The binder covered a patch of helix, strand and loop on a response regulator receiver domain from Balneolaceae, a surface where hydrophobic side chains lay among charged ones.

The target sequence: MERINKLKKAIHKTLLDKSSESMTVSEDNPIKVLVVDDDELTRKLIVRLLERNTKAQVTSLSNGIEGLEYIKSHYPDLVILDLMLPGMTGFEILQKMREEELLEKHTKVILVTAKSRPEDVERGFELSADEFISKPFQPQEFIVRIKKVLNKTD

The starting nanobody: EVQLVESGGGLVQAGGSLRLSCAASGRTESIVLTGWFRQAPGKERTFVARITWRSGKTYYADSVKGRFTISRDNAKNTVYLQMNSLKPEDTAIYYCAAMAETEGGFVTFYWGQGTQVTVSS

The predicted pose of the binder on its target:
């Protein structure tokens, strides 16, 4: 069902109003989450936390180029994106998403980084990231923040 | 929680001016950045301008430099966008936005509800 939208994405983005939809979902239409982080331990932790605390369908990748390709093909509802990635950095991926209008209105983006500088927060603002999370993070707080982001209305 | 409410939108002729206001409420002490985005029909929201809450440092998208000015009034927790020399391509819904520090050291993005600006040729 969602997979047939690939050919018509550009047309449908203008015609679909998905604003304000809850991202904590029924079992019939699970939220699709993409996690892109090259650190295996962090990636596995995030996936485990999402699977234990949500009914989301989680895909994880370790590479920015693969991340962007997945976004173009699958239109995830939430992207959790490390800033320091091999291939294409997290900011470069987010900028491509904005420039090419790859994100649907309801798609949320969370940036995760080992160290945030003021410039990184300023750049995340300009690219309208929904949450900026510093590593290391407490698992319980991470899940609270993810759920809050998924339930925000626009 | 931070709440943002925009006002000041309307219809204006090309070459005219408008001033948008964004009143912040709630946990305003946690705000780090505020600014404006706009969304033309059928397009994604795009960045317009930002101002650092405490220092007042500003930054503008190239398309509005020299025409738009962002400012703040800390006593009123309000951010302004002065829009001069308006063009039809400036027609959009204008959204106020903020990034605020929340518990645990996270930085969270908040949106206002938007105010329509229409520039007639």

All structures and outcomes here came from computation and were never measured in an experiment. Numbering is sequential along each chain, with no antibody scheme, and every swap was in the binder.

The first variant changed T to A at position 34 in CDR1, plus M to R at 99 and T to D at 102 in CDR3. T34 had grazed the target's F125, M99 had rested on it, and T102 had hydrogen-bonded to the target's R145. The result was a predicted loss of affinity. The pose shifted, and A34 and D102 had no steady contacts. R99 kept F125 and formed a salt bridge with the target's E131, but sat near R145, whose like charge may have offset that benefit.

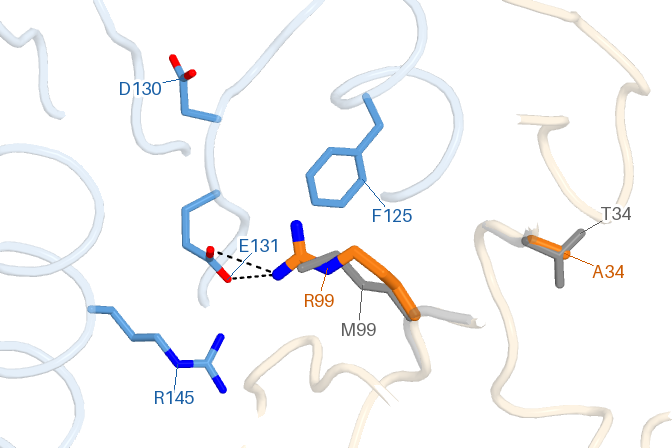
M to R at 99 and T to A at 34 near target F125, E131 and R145, with the old binder laid onto the new pose (old side chains gray, new orange, target blue). Only one of the repeated predictions is pictured each time, with dashes for its possible hydrogen bonds; some don't hold up in repeat predictions, and the text doesn't count them.

Next came three CDR3 swaps: A to F at position 98, E to R at 103 and F to Y at 109. A98 and E103 had brushed the target's F125 and E141, while F109 lay against its F125, S128, A129 and D130. Relative to the starting design, the predicted interaction was far weaker. No reliable pose emerged, leaving the cause unclear.

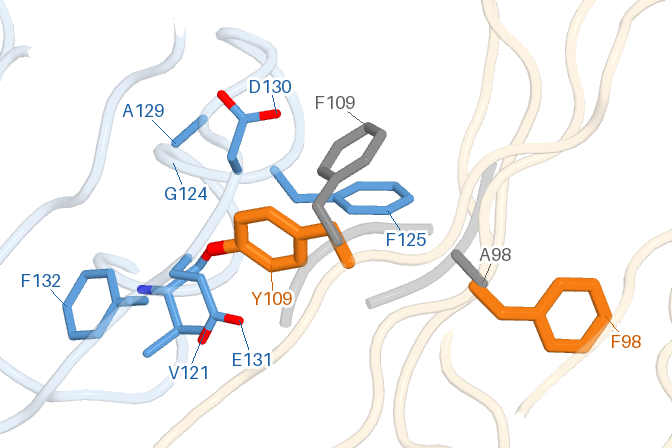
F to Y at 109 and A to F at 98 near target F125, A129 and D130.

Another variant combined A to I at position 97, M to W at 99 and V to M at 107. A97 and M99 had touched the target's F125, and V107 had paired backbones with its F132. Once these swaps were made, the modelled interaction was severely undermined, with no trustworthy pose. Larger side chains may have crowded F125.

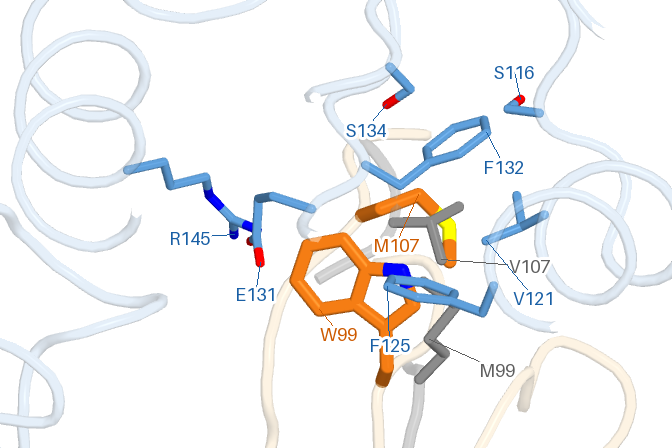
M to W at 99 and V to M at 107 near target V121, F125 and F132.

G to R at position 35 and A to Y at 97 replaced tiny residues beside the target's F125. This binder was expected to bind far less avidly than the starting design. It could not be placed with confidence, perhaps because the space receiving that ring had been filled.

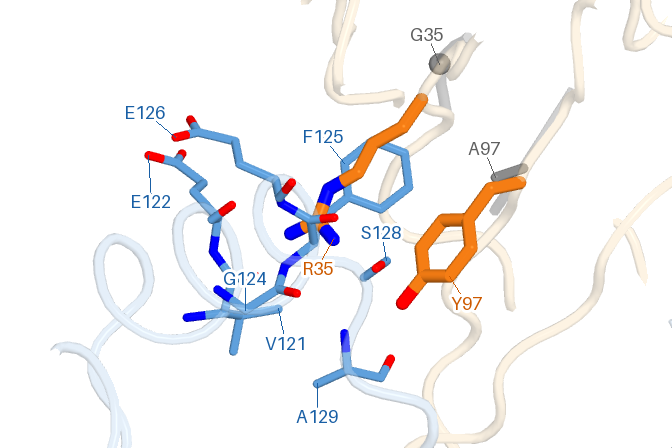
G to R at 35 and A to Y at 97, laid onto the earlier pose near target F125.

L to V at position 33 came with T to D at 108. L33 had touched the target's V121, E122 and F125, and T108 had hydrogen-bonded to its E131 and R145. Predicted binding went down. V33 reached only F125. D108 formed salt bridges with the target's R145 and K148 but sat near the negative E131, so both repulsion and lost packing were plausible causes.

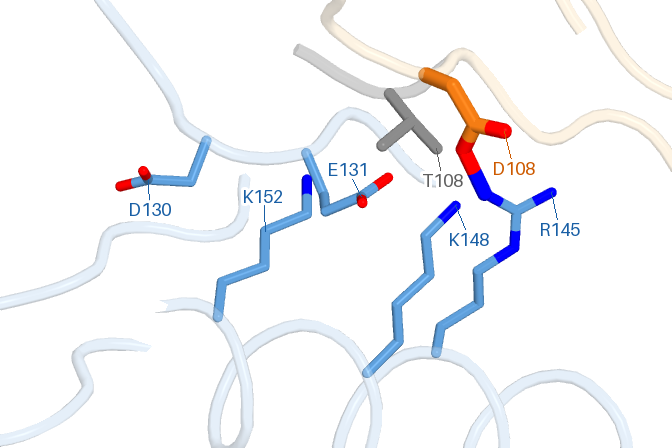
T to D at 108 near target E131, R145 and K148.

A to I at position 97, against the target's F125, was then paired with V to T at 107, beside its F132. Introducing them brought a steep decline in predicted binding and no dependable pose. Every enlargement of A97 had accompanied a large loss, suggesting a tight space, though none was tested alone.

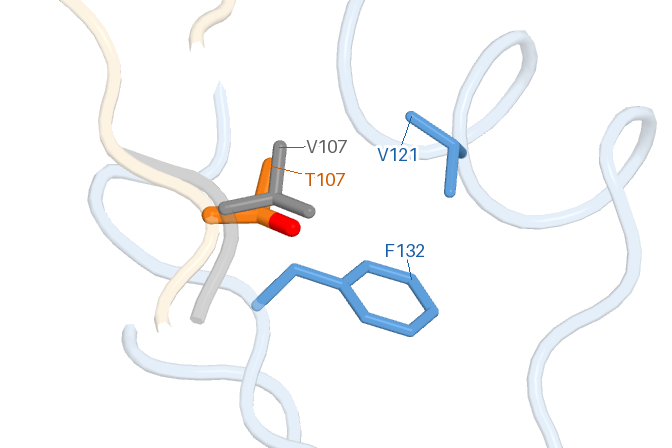
V to T at 107, laid onto the earlier pose near target V121 and F132.

The next swaps were L to R at position 33, which had covered the target's V121, E122 and F125, and Y to T at 59 in CDR2, which had leaned on its E126. The computed loss of affinity was large, and the pose uncertain. A charge beside V121 and F125 may have been costly, as may losing the tyrosine.

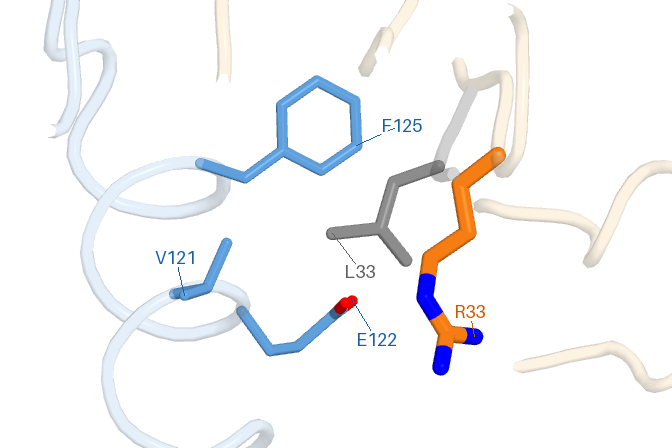
L to R at 33 near target V121, E122 and F125.

V to I at position 107 and T to S at 108 altered the stretch hydrogen-bonded to the target's F132, E131 and R145. Relative to the starting design, the modelled interaction was stronger. Both residues kept those bonds, although the binder's T102 lost its bond to R145. I107 also reached the target's V121, possibly burying more hydrophobic surface. This became the best design so far.

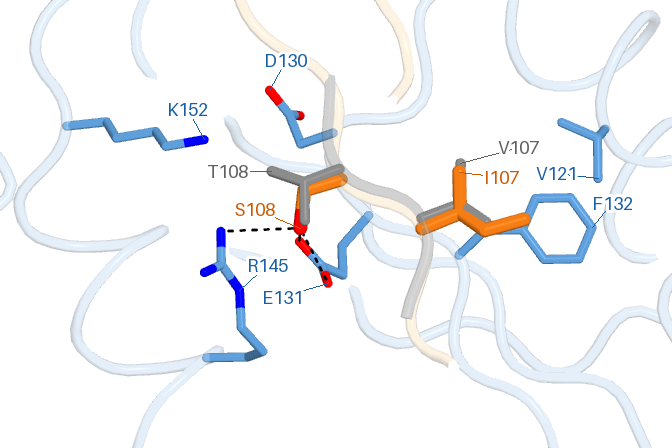
T to S at 108 and V to I at 107 near target V121, E131, F132 and R145.

On that background came M to K at position 99, S to W at 108 and Y to W at 110. M99 had met the target's F125, S108 had bonded to its E131 and R145, and Y110 had skimmed its K152. With these swaps, the predicted interaction was badly undermined and no convincing pose remained. Tryptophan probably could not fit where serine's hydroxyl had served, though the other swaps may have contributed.

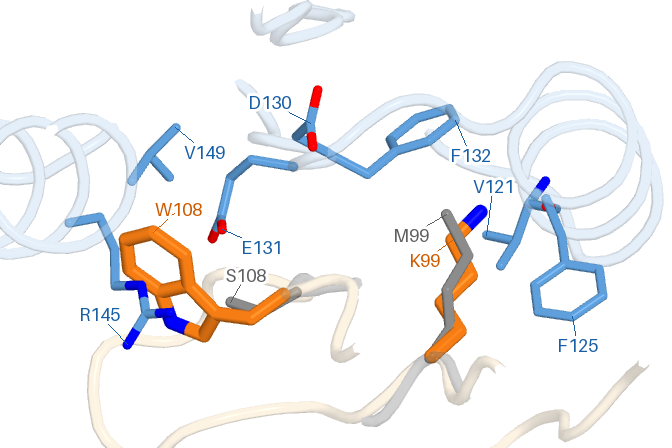
M to K at 99 and S to W at 108, laid onto the earlier pose near target F125, E131 and R145.

In CDR1, L to Q at position 33 and T to R at 34 replaced a leucine touching the target's V121, E122 and F125 and a threonine just reaching F125. This binder was predicted to bind less avidly than the best design so far. Q33 hydrogen-bonded to E122 but gave up the leucine's packing, probably a poor trade, while R34 still only grazed F125.

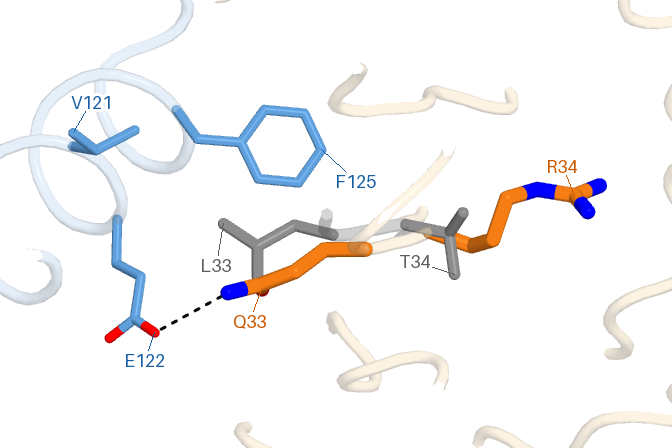
L to Q at 33 and T to R at 34 near target V121, E122 and F125.

T to I at position 34, at the edge of the target's F125, accompanied S to K at 108, which had bonded to its E131 and R145. Computed binding fell sharply, without a credible pose. Lysine may have been too long, or repelled by R145.

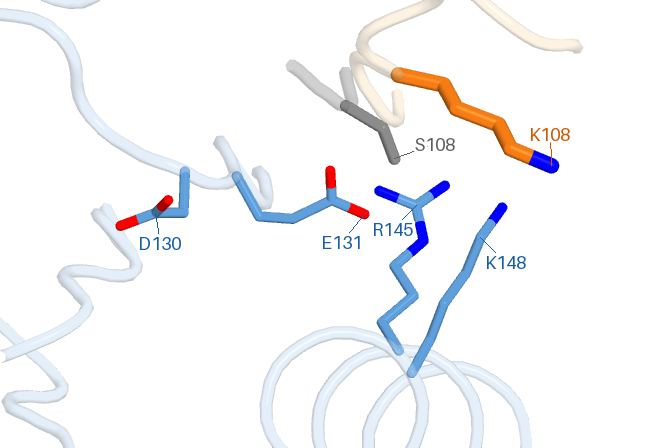
S to K at 108 near target E131, R145 and K148.

L to I at position 33 and F to L at 109 exchanged hydrophobic residues that both touched the target's F125. Introducing them improved predicted binding. I33 kept the target's E122 and F125 but lost V121. L109 kept the phenylalanine's packing and backbone bond to the target's D130, but not the bond to K152. The contacts did not explain the gain. Both swaps were carried forward.

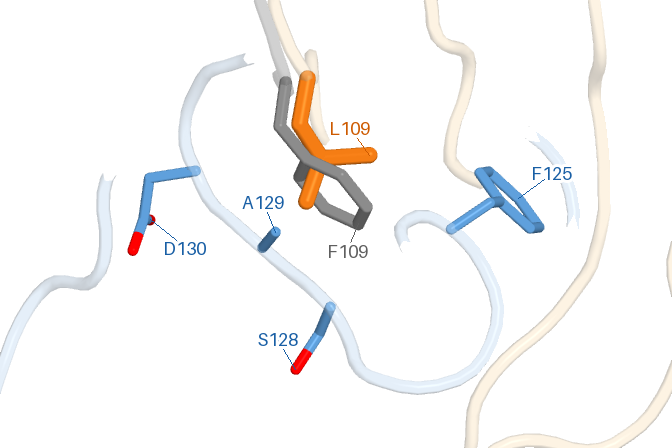
F to L at 109 near target F125, S128, A129 and D130.

In CDR2, R to Q at position 50 came with Y to K at 59. R50 had formed salt bridges with the target's E122 and E126, and Y59 had rested on E126. Predicted affinity came out about level. Q50 touched only the target's F125, but K59 made its own salt bridge with E126, perhaps compensating. Neither swap was kept.

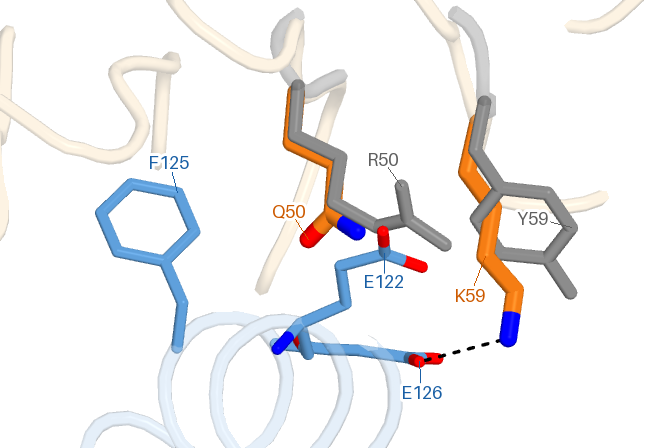
R to Q at 50 and Y to K at 59 near target E122, F125 and E126.

I to L at position 33, T to V at 102 and I to Y at 107 followed. I33 had touched the target's E122 and F125, T102 had brushed its R145, and I107 had paired backbones with its F132. Relative to the best design so far, the modelled interaction was neither clearly stronger nor weaker, so the swaps were dropped. L33 regained the target's V121, V102 settled against R145, and Y107 added packing with V121 and F132. The binder's M99 and F106 lost touch with the target's F132 and F142, respectively, possibly cancelling those gains.

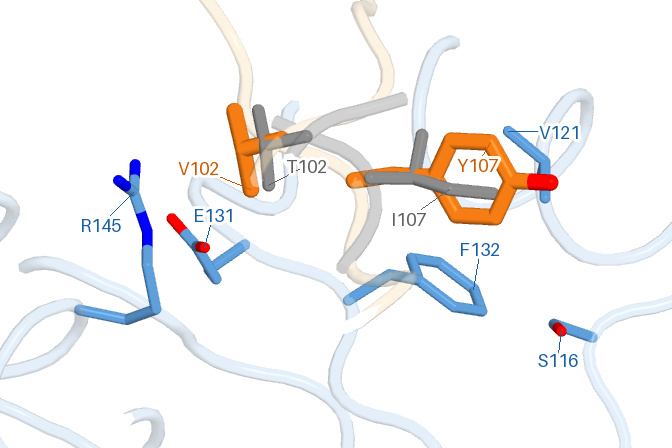
I to Y at 107 and T to V at 102 near target V121, F132 and R145.

T to V at position 102 and I to Y at 107, beside the target's R145 and F132, were then combined with E to A at 103, where the glutamate had grazed the target's E141. Once these were made, the predicted interaction was strengthened. V102 and Y107 packed as in the previous variant, A103 nestled against E141, and the binder's G105 gained a backbone bond with the target's S134. Removing a like charge may have let the loop settle, although the two variants also differed at position 33. All three swaps were kept.

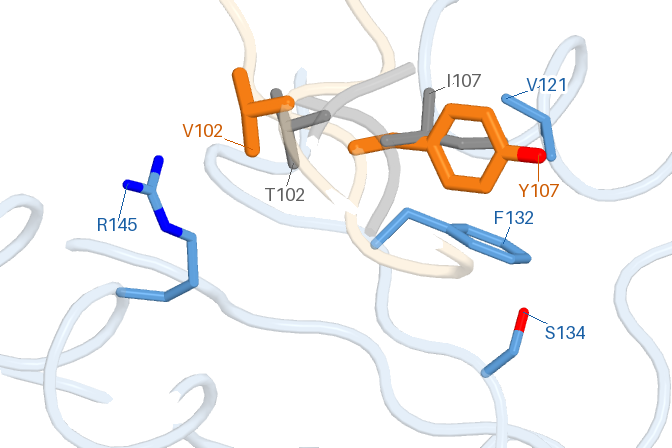
I to Y at 107 and T to V at 102 near target V121, F132, S134 and R145.

G to E at position 35 and S to Q at 108 replaced a glycine near the target's F125 and the serine bonded to its E131 and R145. This binder was expected to bind much less avidly than the best design so far. Its pose was unresolved, and either site may have lacked room.

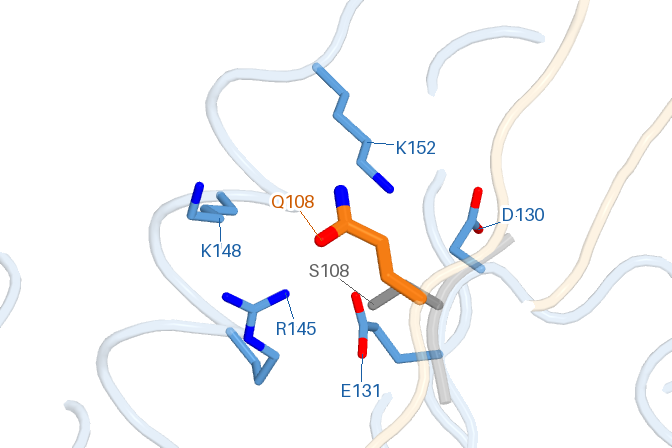
S to Q at 108, laid onto the earlier pose near target E131 and R145.

V to G at position 102 and S to T at 108 changed two residues contacting the target's R145. Predicted binding dropped. T108 kept the hydrogen bonds to E131 and R145, but G102 scarcely reached R145 and the binder's A103 lost the target's E141. Glycine may have loosened the loop.

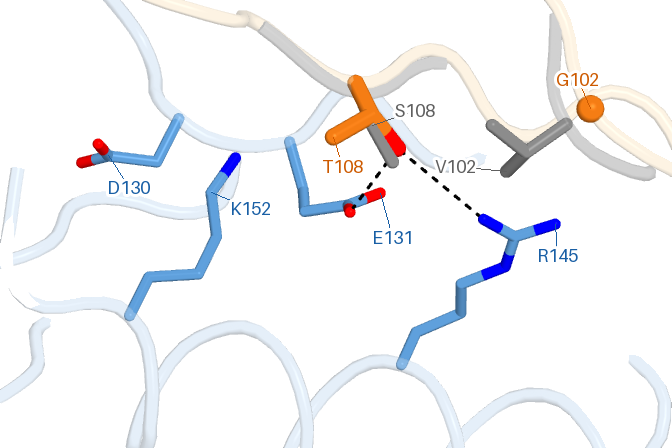
S to T at 108 and V to G at 102 near target E131 and R145.

The best design overall carried I33, V102, A103, Y107, S108 and L109. It had a confidently modelled interface and was predicted to bind far better than the start.

Its sequence: EVQLVESGGGLVQAGGSLRLSCAASGRTESIVITGWFRQAPGKERTFVARITWRSGKTYYADSVKGRFTISRDNAKNTVYLQMNSLKPEDTAIYYCAAMAEVAGGFYSLYWGQGTQVTVSS

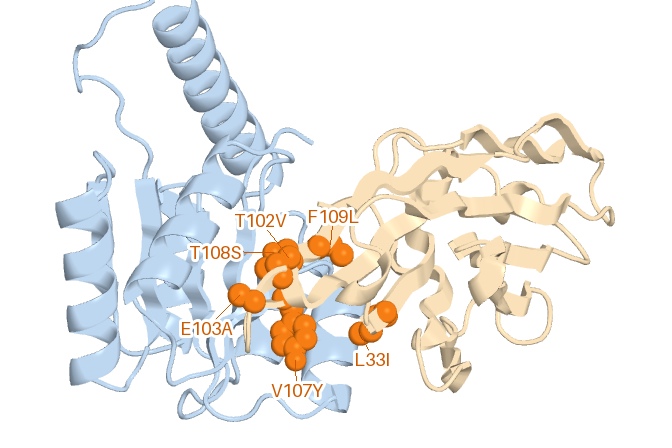
The whole final complex, with the target pale blue, the binder pale orange and side chains that differ from the start as orange spheres.

The predictions favored a hydrophobic cradle for the target's F125, built from binder I33, F37, F47, A97, M99 and L109, with positions 35 and 97 kept small. In CDR3, they favored backbone pairing with the target's D130, F132 and S134, a large hydrophobic residue at 107 over its V121, and small nonpolar residues at 102 and 103 beside its R145 and E141. Binder F106, never varied, lay against the target's I133, F137 and F142. Position 108 did best with a short hydroxyl side chain bridging the target's E131 and R145, and positive CDR2 residues complemented its E122 and E126.

Most swaps came in groups, so individual effects remained inferences. With that caution, the predictions argued against extra bulk at 35 and 97, polar or charged residues at 33 and 99, and long or charged side chains at 108.